Tuning a minibinder against a phage helix-turn-helix protein

An arginine sits on a strand of the target, a helix-turn-helix DNA-binding protein from Caudoviricetes, placing a positive charge beside a patch of leucine, proline and tyrosine. An 83-residue minibinder is modelled against this site. All structures and binding outcomes here are computed predictions, not measurements.

Target sequence: MTEPSLPKLSYNKREFAGSIGVSEATIDREIKAGRIEVRYIRGKVVIPYAEAVRYLNDAPTEREDD

Starting binder: SNNPLLAENDGELLPTSDVRELMREATDATARLFGVSVRIARRIARPVMRKIAAAGDEPTNAEANEWHREMYLGIIAEARRRQ

Folding the sequences together gives this model.
């Protein structure tokens, strides 16, 4: 059971994965697919708060069959 | 982070210019999330933006997160007043 921590200005991949209750590998796949628009600051992946909110708001509400 | 017993301290500090830009974006996103106009939210965030402008070249992660919290809570307080 994962709860979001206090809001942060930005997240690394591990923090974001933990905040929304998915694996870090899931976040990697979402970034590679372009569904998470990250920043690169000093060579590190940074997920801004604004993108974190956007991503969650755009997430599907029904499971996709595959 | 997802480790509440230990603060994650392995992230690189963000330059102040990046903190400033991220804060502006976060202000707008928070405004939309809670139904406060972007104009009002930016006015609420102005003291935070002044703190960023006065900061050194690389604020600590704790400072940046405290600034974000100040902006965030300020906008939520405004949303409550309008309800």
């Amino acid at each position: 059971m994962t709860e979001p921590s206090l809001p942060k200005l930005s997240y690394n991949k591990r923090e974001f994965a933990g905040s929304i209750g998915v694996s870090e590998a899931t976040i990697d796949r979402e970034i590679k697919a372009g569904r998470i628009e990250v920043r690169y600051i000093r060579g590190k992946v940074v997920i801004p708060y604004a993108e974190a909110v956007r991503y969650l708001n755009d997430a599907p509400t029904e499971r996709e069959d595959d | 982070s997802n480790n509440p017993l230990l603060a994650e301290n392995d992230g690189e500090l963000l330059p102040t210019s990046d903190v400033r830009e991220l804060m502006r974006e976060a202000t707008d996103a928070t405004a939309r999330l809670f139904g406060v106009s972007v104009r009002i939210a930016r006015r609420i965030a102005r003291p935070v933006m002044r703190k960023i402008a006065a900061a050194g070249d690389e604020p600590t992660n704790a400072e940046a997160n405290e600034w974000h919290r100040e902006m965030y809570l300020g906008i939520i307080a405004e949303a409550r007043r309008r309800q």

Initially, the binder's second and fourth helices cover the target's P7, L9, P48 and Y49, while acidic side chains reach the target's R39 and R42. Each mutant alters the current lead, the best binder so far.

What comes of S to H at position 1 with A to F at position 26? S1 has no stable partner, while A26 rests against the target's Y49. Predicted affinity decreases, and no reliable pose emerges. Phenylalanine may be too bulky here, though the two substitutions cannot be separated.

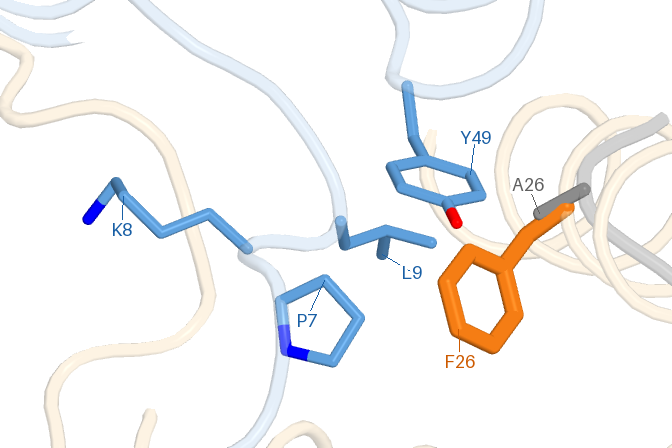
A to F at position 26, with the old side chain gray, the new one orange and target residues P7, K8, L9 and Y49 blue. Each close-up shows one of several predicted models, with close polar atoms joined by dashes; the text goes by what most predictions agree on, which may be fewer bonds.

Does N to E at position 2, a loop residue without a lasting target contact, matter? Predicted binding is unchanged. The glutamate finds no partner either, and the lead stands.

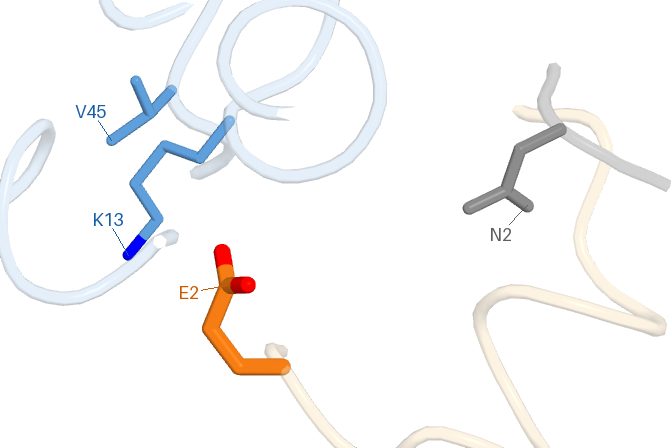
N to E at position 2, with target K13 and V45.

What about E to R at position 8, in the first helix and also without a regular partner? Predicted affinity stays about the same. The arginine grazes the target's K8 and E15, and binder D10 gains a hydrogen bond to target N12, but the substitution is not kept.

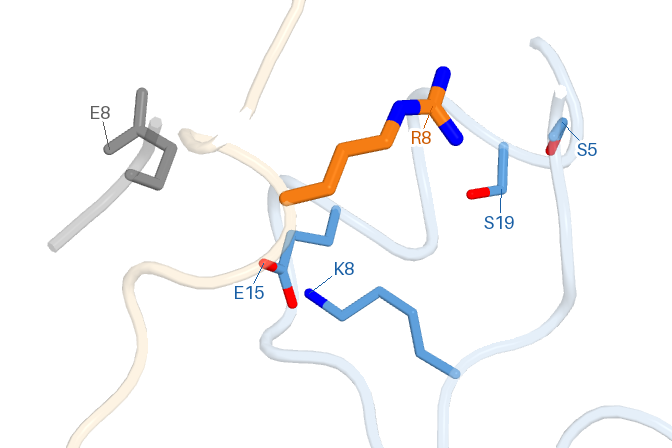
E to R at position 8, with target S5, K8, E15 and S19.

How does T to A at position 30 fare, where threonine just brushes the target's Y49? Predicted binding is again unchanged. Alanine brushes the same ring, suggesting the hydroxyl adds little. The lead keeps T30.

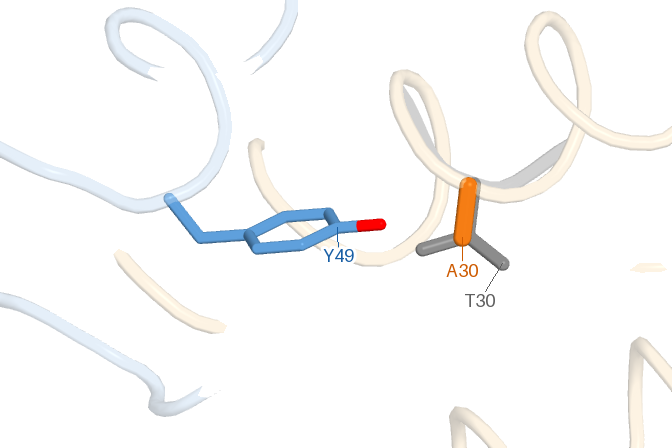
T to A at position 30, with target Y49.

What if E to W at position 25 joins A to M at position 64 and N to I at position 65? E25 forms a salt bridge with target R39, A64 skims target L9, and N65 leans on target K8. Predicted affinity is much lower, with no dependable pose. Losing the bridge or crowding the interface could be responsible.

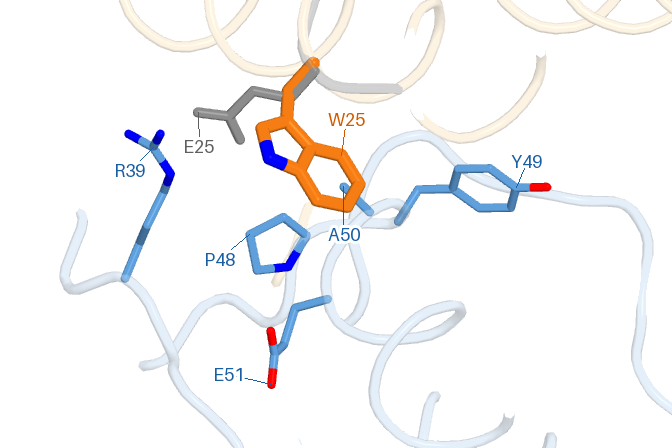
E to W at position 25, with target R39, P48, Y49, A50 and E51.

And A to F at position 26 with Y to I at position 72? The originals touch the target's Y49 and P7, respectively. Predicted binding is reduced, and the binder's placement is uncertain. Both mutants carrying F26 have lost ground, hinting at limited room beside Y49.

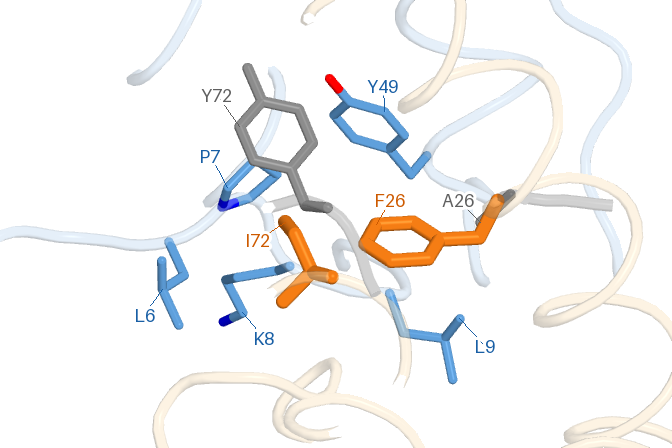
A to F at position 26 and Y to I at position 72, with target P7, L9 and Y49.

What follows from E to D at position 21, L to A at position 22 and T to Y at position 30? E21 pairs with target R39, L22 nestles among target L9, R39 and P48, and T30 grazes target Y49. The trio is expected to reduce affinity sharply, and yields no trustworthy pose. Trimming leucine may leave a hydrophobic gap.

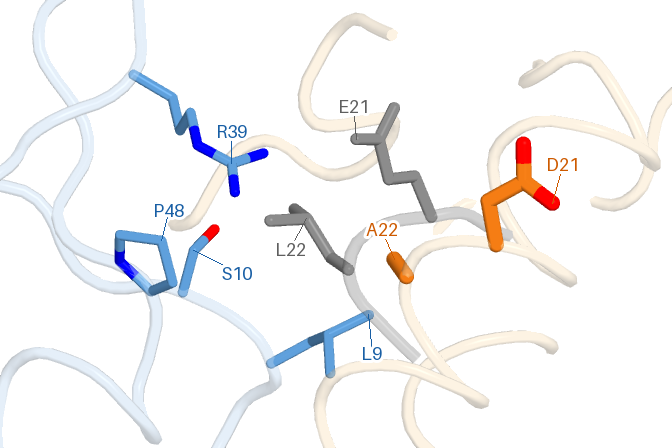
L to A at position 22 and E to D at position 21, with target L9, R39 and P48.

How about L to K at position 22 with H to Y at position 68? L22 occupies that largely hydrophobic patch, while H68 contacts target P7, K8, L9 and Y49 and hydrogen-bonds to the P7 backbone. Predicted affinity decreases steeply, leaving the pose unresolved. Burying lysine's charge is one plausible cost.

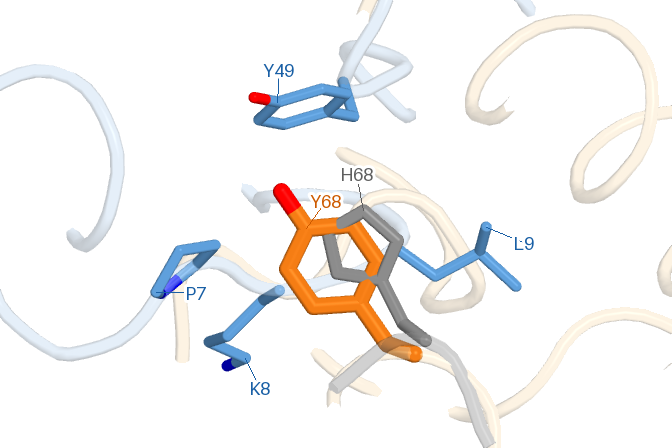
H to Y at position 68, with target P7, K8, L9 and Y49.

What does E to R at both positions 12 and 21 do? E12 lightly touches target R42 and K44, and E21 bridges to target R39. Predicted binding is improved, making this the current lead. R12 lies against target K44, and R21 sits near the like-charged R39. The pose shifts: binder N9 and N65 gain hydrogen bonds to target E15 and the L9 backbone, while binder L13 and L22 release target R42 and R39, respectively. Added positive charge looks ill suited here, so the rearrangement may explain the gain.

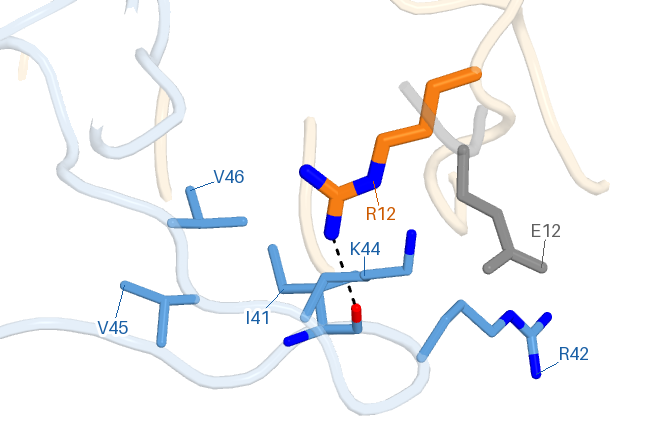
E to R at position 12, with target I41, R42 and K44.

What happens with E to Q at position 25, the salt-bridge partner of target R39? Predicted affinity is far lower, and no convincing pose remains. Glutamine is similar in size but neutral, so the charge probably matters, perhaps especially with binder R21 nearby.

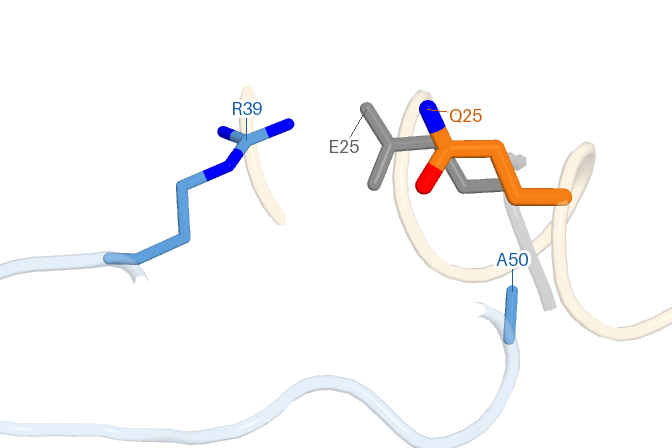
E to Q at position 25, with target R39 and A50.

How do D to W at position 18 and H to Q at position 68 play out? D18 touches target I41, and H68 lies against target P7, K8, L9 and Y49. Predicted binding is greatly reduced, without a settled pose. Added bulk at 18, a missing ring at 68, or both could be at fault.

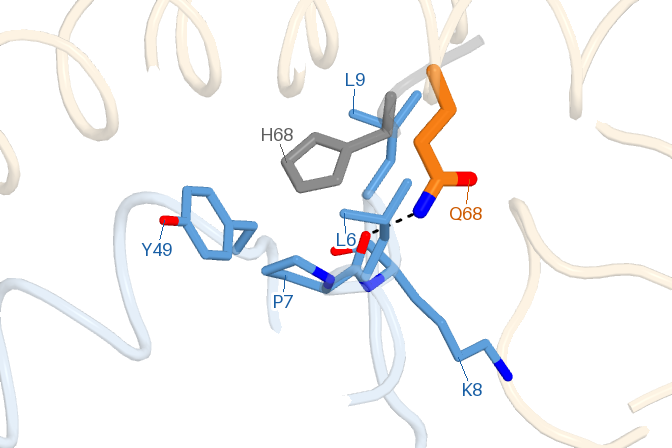
H to Q at position 68, with target P7, K8, L9 and Y49.

What about Y to R at position 72, where tyrosine now contacts target L6, P7 and Y49? Predicted affinity increases greatly, and this mutant becomes the current lead. Arginine keeps the P7 contact and forms a salt bridge with target E3, while binder L33 gains target M1, T2 and E3. Engaging the target's N-terminus apparently outweighs losing the H68 hydrogen bond and binder R69's contact with target L6.

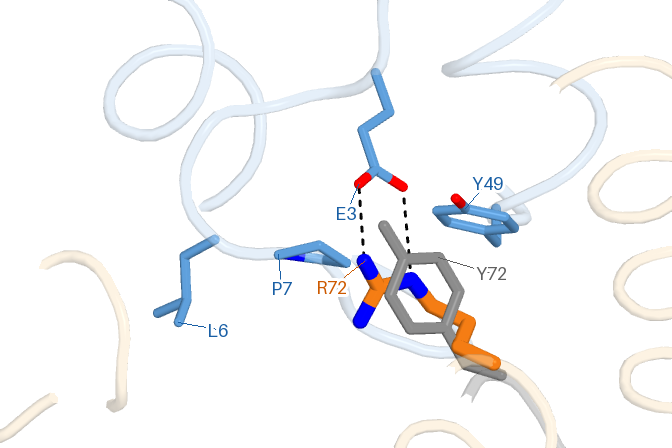
Y to R at position 72, with target E3, L6, P7 and Y49.

Where do L to F at position 6, D to P at position 10 and E to Y at position 58 take the design? Binder L6 skims target K8 and E15, D10 pairs with that lysine while close to E15, and E58 bridges to target R42. Together they are expected to reduce affinity severely. The pose is uncertain, but removing two salt bridges is a likely cause.

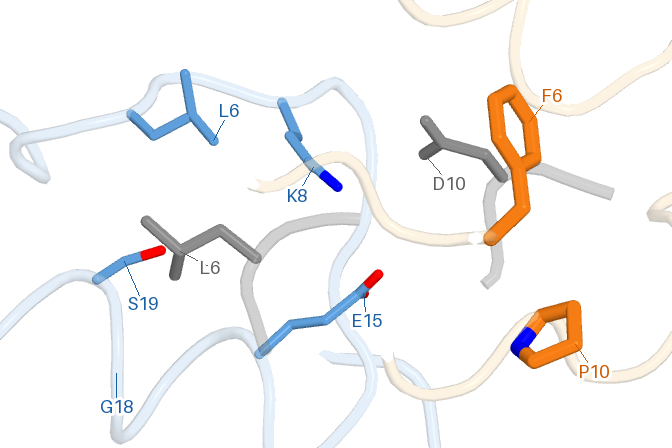
L to F at position 6 and D to P at position 10, with target L6, K8 and E15.

What results from R to E at position 12, E to T at position 63 and H to F at position 68? R12 rests on target K44, E63 has no regular partner, and H68 touches target P7, K8, L9 and Y49. Predicted affinity is higher, and all three enter the current lead. The restored E12 forms a salt bridge with K44, T63 stays unengaged, and F68 keeps histidine's neighbours. Binder L13 regains its backbone hydrogen bond to target R42, and binder A29 reaches target Y49. Charge pairing and a more hydrophobic ring may both help.

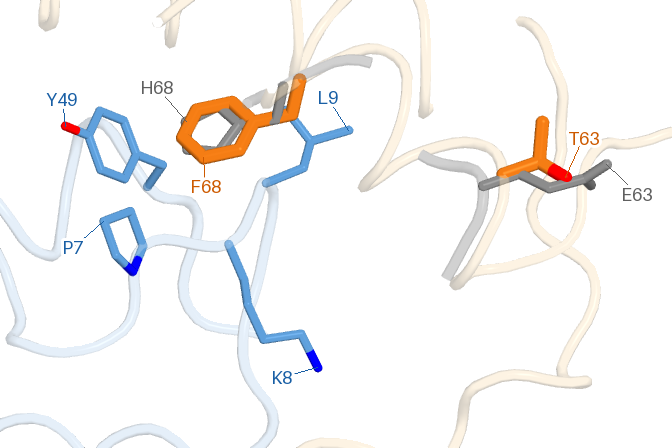
H to F at position 68 and E to T at position 63, with target P7, K8, L9 and Y49.

What of E to L at position 8, E to Y at position 58 and F to M at position 68? E8 now hydrogen-bonds to target N12 and pairs with target R14, E58 bridges to target R42, and F68 covers the patch around target L9. Predicted binding is reduced. Binder L8 meets target V46, Y58 only grazes R42, M68 retains the ring's partners, and A29 loses target Y49. The vanished salt bridges may account for the decline.

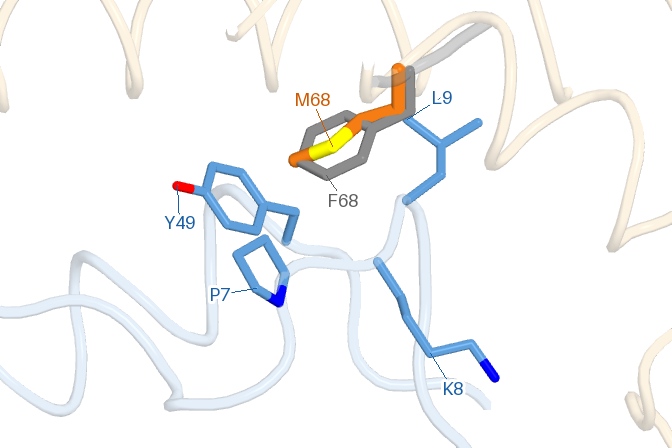
F to M at position 68, with target P7, K8, L9 and Y49.

How does A to V at position 26 fare with F to Y at position 68 and R to M at position 72? A26 and F68 both touch target Y49, and R72 engages target E3 and P7. Predicted affinity is much lower, and no reliable pose forms. Crowding near Y49 or losing the E3 bridge could explain it.

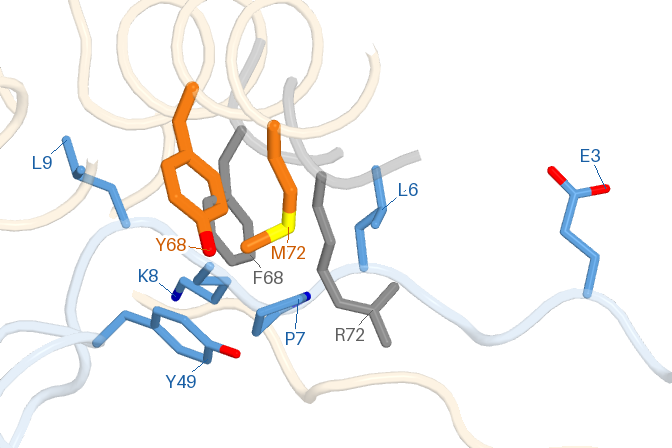
F to Y at position 68 and R to M at position 72, with target E3, P7, L9 and Y49.

The best design carries E to R at position 21, E to T at position 63, H to F at position 68 and Y to R at position 72. Its predicted affinity is far higher than the starting binder's, and its interface is modelled confidently.

Final binder: SNNPLLAENDGELLPTSDVRRLMREATDATARLFGVSVRIARRIARPVMRKIAAAGDEPTNATANEWFREMRLGIIAEARRRQ

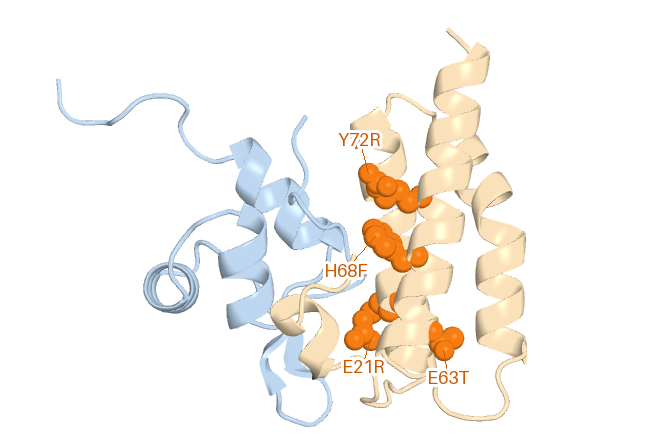
The final complex, with the target pale blue, the binder pale orange and side chains that differ from the start as orange spheres.

The predictions favor a hydrophobic centre ringed by complementary charges. In the centre, binder L22, M23, a small A26 and F68 cover the target's P7, L9, P48 and Y49. At the rim, single substitutions give the clearest evidence: an acid at position 25 for target R39, and arginine at position 72 for target E3. Glutamates at 8, 12 and 58 also appear to suit target R14, K44 and R42. The contacts offer no direct case for R21 or T63.

The predictions argue against removing those salt bridges, enlarging position 26, shrinking or charging position 22, and placing tyrosine or glutamine at 68. Apart from the acid at 25, these cautions rest on substitutions made in combination.